# Nanobody variants against heat shock protein 15

The target is heat shock protein 15 from Pseudomonadota: MERIDKWLWAARFFKTRTLAKKMVEQGKIKVDGQKCKPSRNIAIGNHISIKKNDQLWEVKVLQMAEKRGSATIAQTLYEETAESIKNRESAILLSKMEYHSTPKPDKRPTKKQRRDIKSFKSQG

The starting nanobody, numbered sequentially along its chain: QVQLQESGGGLVQAGGSLRLSCTTSGRTFSLLIMSWFRQAPGEEREFVGAIARLSGSTYYADSVKGRFTISRDNAKNTFYLQMNSLKTEDTAVYYCAADVLLPDDPTGKYKEYWGQGTQVTVSS

This is the structural model for those sequences.
Amino acid sequence: MERIDKWLWAARFFKTRTLAKKMVEQGKIKVDGQKCKPSRNIAIGNHISIKKNDQLWEVKVLQMAEKRGSATIAQTLYEETAESIKNRESAILLSKMEYHSTPKPDKRPTKKQRRDIKSFKSQG
Amino acid sequence: QVQLQESGGGLVQAGGSLRLSCTTSGRTFSLLIMSWFRQAPGEEREFVGAIARLSGSTYYADSVKGRFTISRDNAKNTFYLQMNSLKTEDTAVYYCAADVLLPDDPTGKYKEYWGQGTQVTVSS
Repeated sequence: MERIDKWLWAARFFKTRTLAKKMVEQGKIKVDGQKCKPSRNIAIGNHISIKKNDQLWEVKVLQMAEKRGSATIAQTLYEETAESIKNRESAILLSKMEYHSTPKPDKRPTKKQRRDIKSFKSQG
Repeated sequence: QVQLQESGGGLVQAGGSLRLSCTTSGRTFSLLIMSWFRQAPGEEREFVGAIARLSGSTYYADSVKGRFTISRDNAKNTFYLQMNSLKTEDTAVYYCAADVLLPDDPTGKYKEYWGQGTQVTVSS
């Protein structure tokens, strides 16, 4: 059993444990469909929903972690669902569509296009 | 690192067809989106289209919709650009590019890798 805030940090969903705790407190994280506190204990087989950067990630817990290892080790801690993977790809593809939608005659980006480019860079 | 190698460029008559290939190697498990771009002499680099590696979802620039098709063969780590109904304005150096999500942050920023380009010349 491990706290959800520690696990999220160890799995590298968030750079710091403080940030992971904050995101759980803000209701961005659910365990088996339920909102939780940062101290919520999780187990192998739990499904974690993570709302990050206006995307929904869904993963199944495969392992517990005592510490934050490499990105390769972090990826062994969970299995992302096929739907979550497709949603992540679609979000990146949409961002590329918005960034590379070339206004035909205008050599300066519009205010909307500038905001979309800034949003894309912040996300990615 | 991801390495990209384009091939299949050459000289073709207007109305003809040509298929470009982009073979990827290295850390291809991190590759999410593959894109084609082109650049004619004296022009800015133009987005042609993109494909998501896992889902296969595609997006095309308006100038090539209905004439160009992007596909992938994940087993060969190869992406294709099938160009039909070619026009003289399609003459350019064609580049493939890959968006890679680094393992250190599974929800973080992606990095973009580029091939060296292949020349396509469409004669009237």

Every structure and binding outcome here is computed, and none is measured.

## 1. S55I and Y59N

When S55I and Y59N are introduced, the predicted complex is weaker. In the starting design, our first incumbent, CDR2 residue S55 hydrogen-bonds to target E89, while binder Y59 rests on target M97 and hydrogen-bonds to target S101. The mutant cannot be placed reliably on the target. Losing either the serine hydroxyl or the tyrosine ring could be responsible.

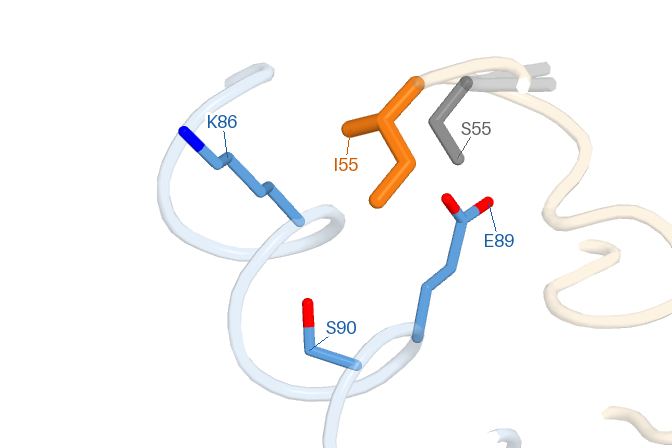
S55I near target K86, E89 and S90, with the old side chain gray, the new one orange and target residues blue. In every panel, a dashed line is a polar contact in that particular model; the description keeps to bonds found in a majority of the models.

## 2. T107D and Y110V

T107D with Y110V yields a binder expected to grip about as firmly as the incumbent. In CDR3, position 107 trades a graze of target N53 for a backbone hydrogen bond to target Q55. Binder V110 brushes target I92, where tyrosine has no lasting contact. Neither replacement is kept.

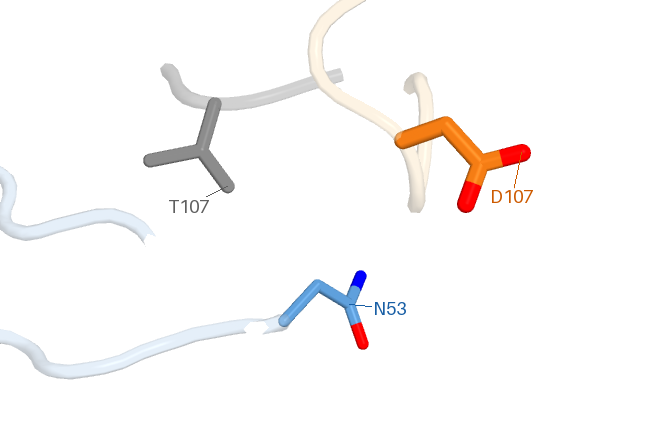
T107D near target N53, with the old binder overlaid on the new pose.

## 3. G108E

Predicted binding with G108E holds. The CDR3 glycine has no stable partner, and glutamate only skims target K52, N53 and Q55. A nearby opposite charge does not guarantee a salt bridge, and the incumbent stays.

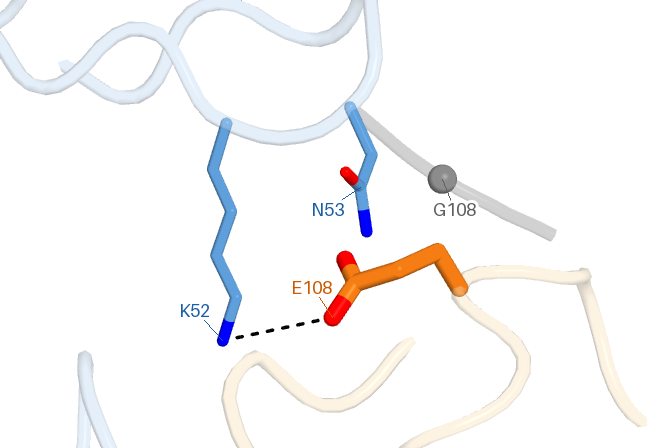
G108E near target K52 and N53, with the old binder overlaid on the new pose.

## 4. S55T

When S55T is introduced, the modelled complex is about as tight. Threonine keeps the backbone hydrogen bond to target E89 and leans on target K86, but loses serine's additional bond to E89. Gain and loss may cancel, and serine stays.

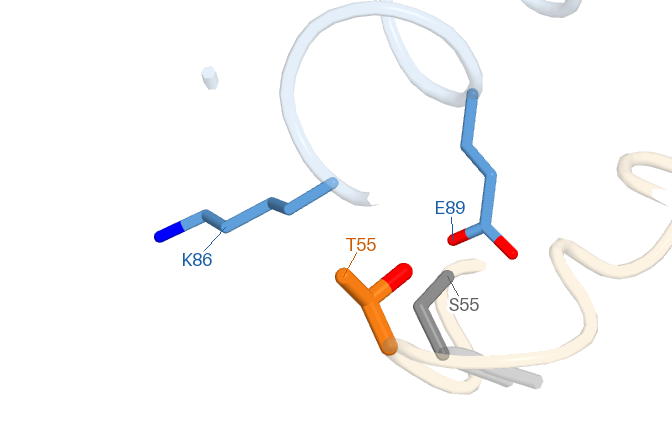
S55T beside target K86 and E89.

## 5. I33Y and Y59D

I33Y with Y59D yields a binder predicted to grip less firmly, with no dependable pose. The incumbent's I33, in CDR1, nestles against I92, L93 and K96 of a target helix. Tyrosine may be too bulky there, while aspartate at 59 puts a charge where a ring met target M97. The effects cannot be separated, and both replacements are dropped.

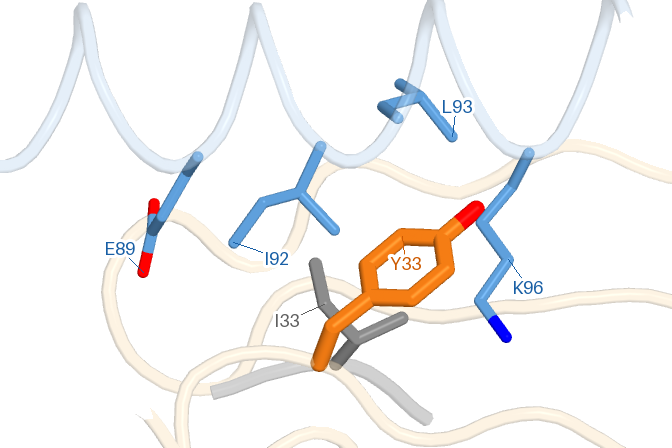
I33Y among target E89, I92, L93 and K96.

## 6. I33R

Computed binding with I33R worsens. Isoleucine's packing against the target helix gives way to an uncertain placement. A long, positive side chain probably suits neither the target's hydrophobic I92 and L93 nor its positive K96, so isoleucine stays.

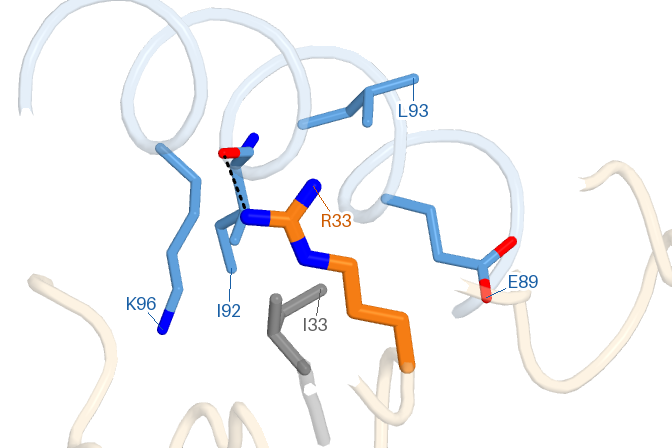
I33R among target E89, I92, L93 and K96.

## 7. D104Q

When D104Q is introduced, predicted affinity is essentially unchanged. The CDR3 aspartate lightly touches target R12, R68 and A71, whereas glutamine hydrogen-bonds to target Q75. Such a bond may only repay the cost of displacing water. Aspartate is retained.

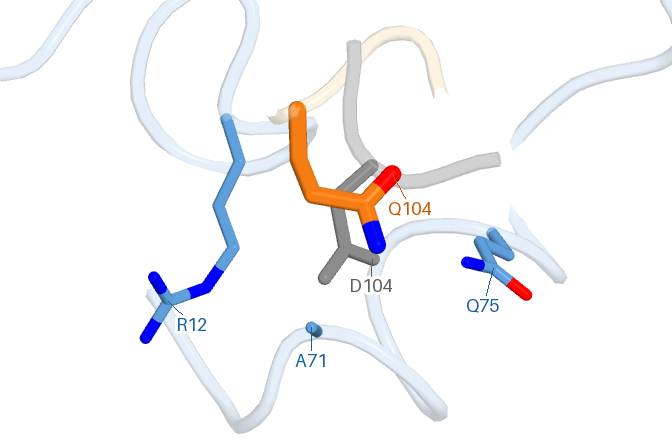
D104Q near target R12, A71 and Q75, with the old binder overlaid on the new pose.

## 8. A52R

A52R yields a binder expected to grip less firmly than the incumbent. The CDR2 alanine sits directly against target E89. Arginine might seem a natural partner for that glutamate, yet no reliable pose emerges, suggesting too little room. Alanine stays.

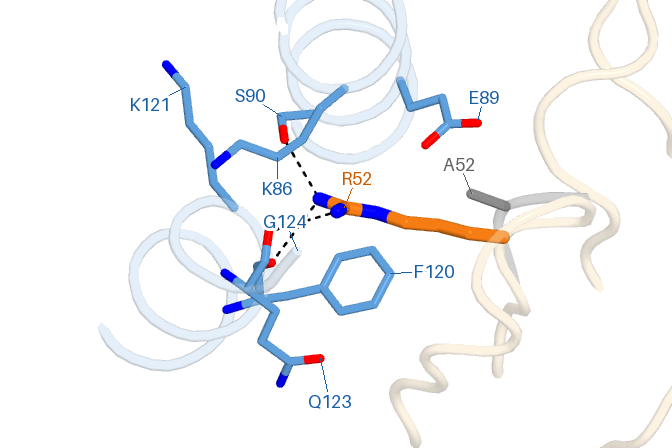
A52R with target K86, E89, S90, F120, K121, Q123 and G124.

## 9. L54I

Predicted binding with L54I improves. In CDR2, leucine lies against target I85 and makes a backbone hydrogen bond to target E89. Isoleucine preserves both and adds packing against target K86 and E89. Branching closer to the backbone may fit the helix better in this particular background. The mutant becomes the incumbent.

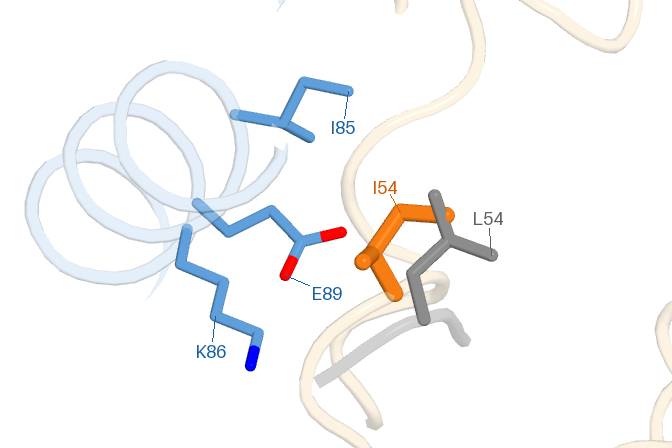
L54I against target I85, K86 and E89.

## 10. P103V and P106Q

When P103V and P106Q are introduced, the modelled complex is weaker. Binder P103 nests against target F13 and W57, with a backbone hydrogen bond to target K52. Valine merely grazes target R12, Q75 and Y78. Position 106 goes from brushing target N53 to resting on target K15. Proline stiffens loops and sits well on aromatic rings, so CDR3 may lose both shape and packing. Both prolines stay.

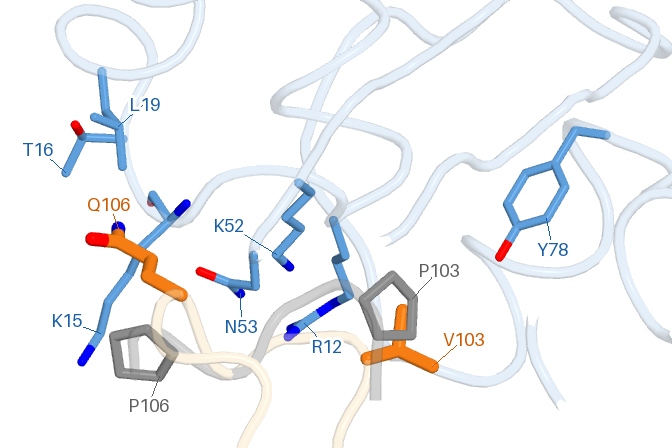
P103V and P106Q with target R12, K15, T16, L19, K52, N53 and Y78.

## 11. D105E

D105E yields a binder with a weaker predicted grip, and it is dropped. The CDR3 aspartate only just reaches target N53, and the longer glutamate finds no consistent partner. So small a change in contacts does not explain the result.

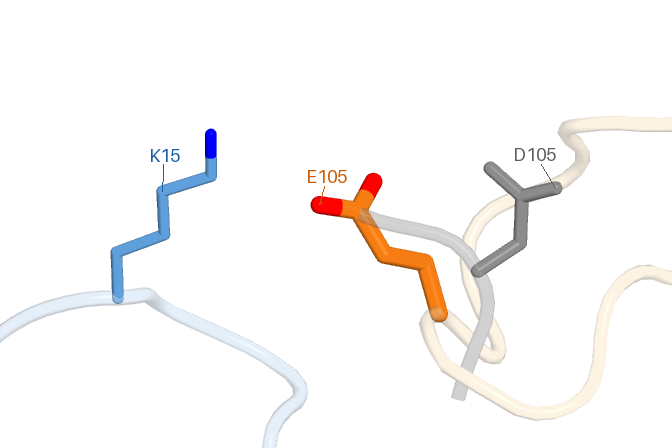
D105E near target K15, with the old binder overlaid on the new pose.

## 12. F29Y

Computed binding with F29Y improves greatly. Either ring at this CDR1 position lies against target Q75, and the gains appear elsewhere: binder L32 packs against target R88, and binder Y110 hydrogen-bonds to target Q55. The added hydroxyl may act indirectly, by changing how the loops settle. This mutant, which also carries L54I, becomes the incumbent.

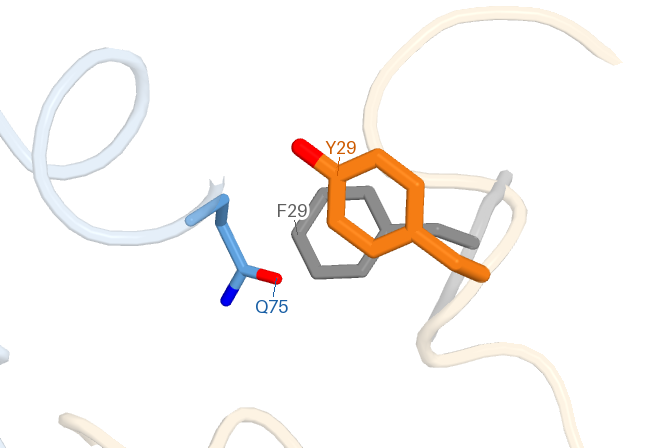
F29Y beside target Q75.

## 13. I54N

When I54N is introduced, the predicted complex is far weaker. Asparagine keeps contact with target I85 and E89 and adds a hydrogen bond to E89, but leaves target K86. Binder S55 also loses a hydrogen bond to E89. Elsewhere, binder F37 gains packing with target H100, and binder E112 a salt bridge to target K96. These gains apparently cannot make up for a hydrophobic side chain against the helix, and isoleucine stays.

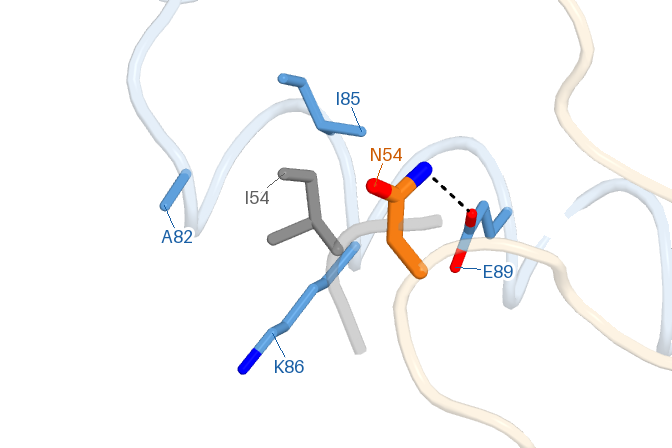
I54N with target A82, I85, K86 and E89.

## 14. L102F and E112F

L102F with E112F yields a binder predicted to grip more firmly. Both positions lie in CDR3. Residue 102 skims target W57 before and after, and F112 brushes target K96, where the incumbent's glutamate has no persistent contact. These faint contacts do not explain the gain, and neither replacement can be credited alone. Both pass into the new incumbent.

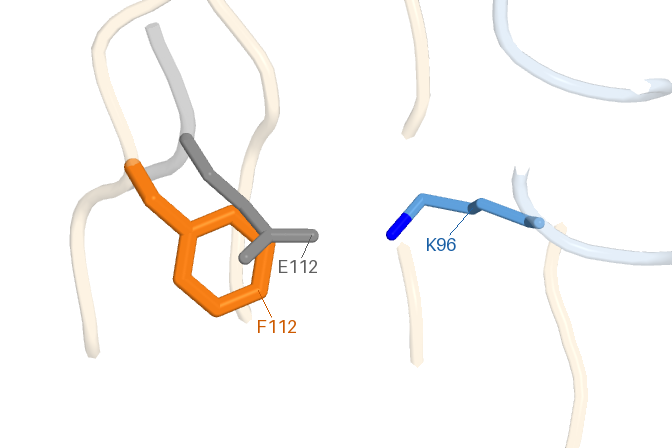
E112F near target K96.

## 15. T58K

Modelled binding with T58K holds. Either side chain at this CDR2 position only grazes target L93. Binder D62 gains packing and a hydrogen bond with target Q113, and binder K65 meets target K112, to no evident benefit. Threonine stays.

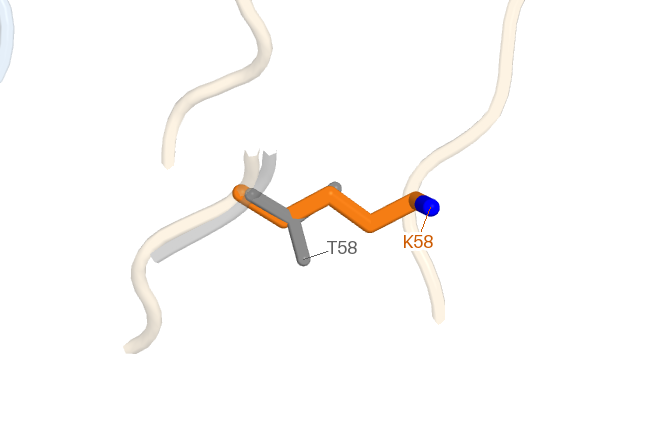
T58K, with no target residue close enough to be drawn.

## 16. S57A

When S57A is introduced, the predicted complex is about as tight. The CDR2 serine lightly touches target L93, and alanine does likewise while also brushing target F120. The hydroxyl seems dispensable, but the incumbent remains.

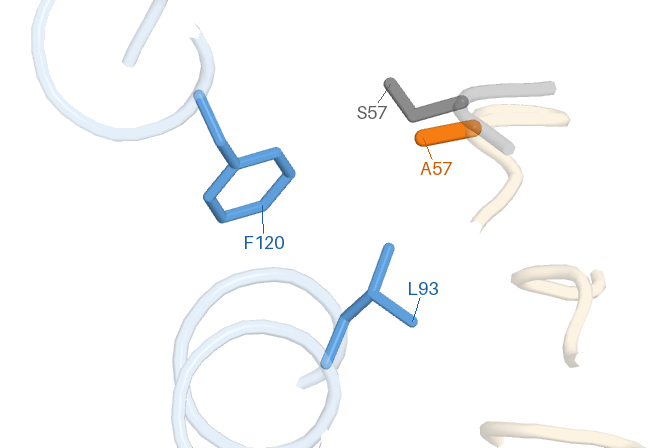
S57A near target L93 and F120.

## 17. I33V and Y110V

I33V with Y110V yields a binder expected to grip about as firmly. Binder V33 keeps target I92 and K96 but gives up E89 and L93. Binder V110 still meets target I92, without tyrosine's hydrogen bond to target Q55. Smaller hydrophobic side chains appear tolerated here, though neither is kept.

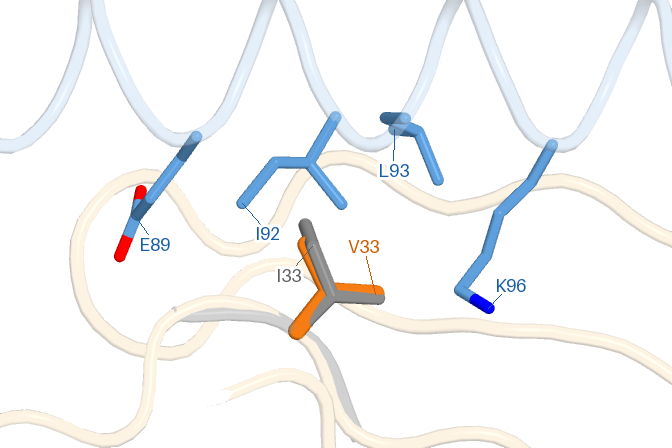
I33V among target E89, I92, L93 and K96.

## 18. I54L and Y110V

Predicted binding with I54L and Y110V holds. Leucine covers target A82, I85 and K86 and keeps the backbone hydrogen bond to target E89. Valine loses the bond to target Q55 and scarcely reaches target I92. Isoleucine's earlier advantage over leucine may therefore depend on the surrounding sequence. The incumbent stays.

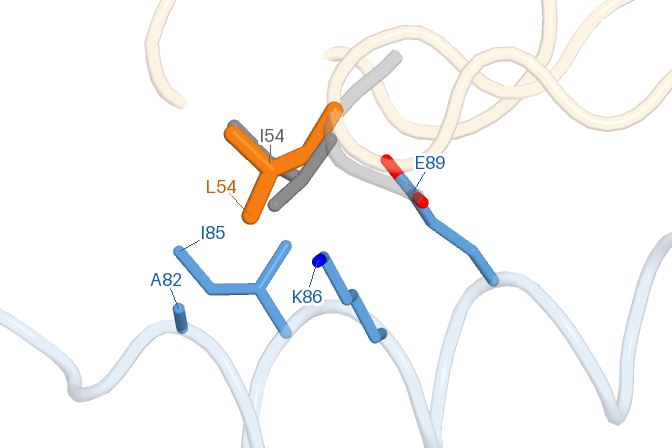
I54L with target A82, I85, K86 and E89.

## What this target wants from a binder

The best design is mutant 14, which carries F29Y, L54I, L102F and E112F. Its interface is confidently modelled, and it is predicted to bind far better than the start.

Its sequence: QVQLQESGGGLVQAGGSLRLSCTTSGRTYSLLIMSWFRQAPGEEREFVGAIARISGSTYYADSVKGRFTISRDNAKNTFYLQMNSLKTEDTAVYYCAADVLFPDDPTGKYKFYWGQGTQVTVSS

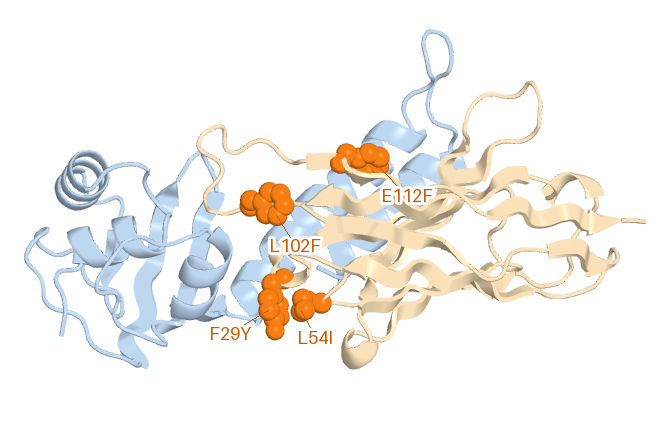
The final complex, with the target pale blue, the binder pale orange and side chains that differ from the start as orange spheres.

The predictions favor hydrophobic cover along the target helix from I85 to H100, supplied by binder L32, I33, A52, I54, Y59 and framework F47. Positions 33 and 54 suit aliphatic side chains, and 52 appears to need a small one. Polar contacts complete this surface: target E89 takes backbone hydrogen bonds from binder R53, I54 and S55, and target K96 forms a salt bridge with binder D99.

CDR3 also covers another patch. Binder L101 and P103 lie against target W57, and P103 against target F13. Binder D104 pairs with target R12 and binder Y110 with target Q55, although both positions tolerate the replacements tried. The predictions strongly favor tyrosine over phenylalanine at binder position 29, and they favor phenylalanines at 102 and 112 as a pair.

They disfavor arginine at binder position 33 or 52, asparagine at 54 and glutamate at 105. Replacing P103 and P106 together also fares worse, as do both double mutants that remove Y59. Added hydrogen bonds alone are a poor guide to predicted affinity for this target.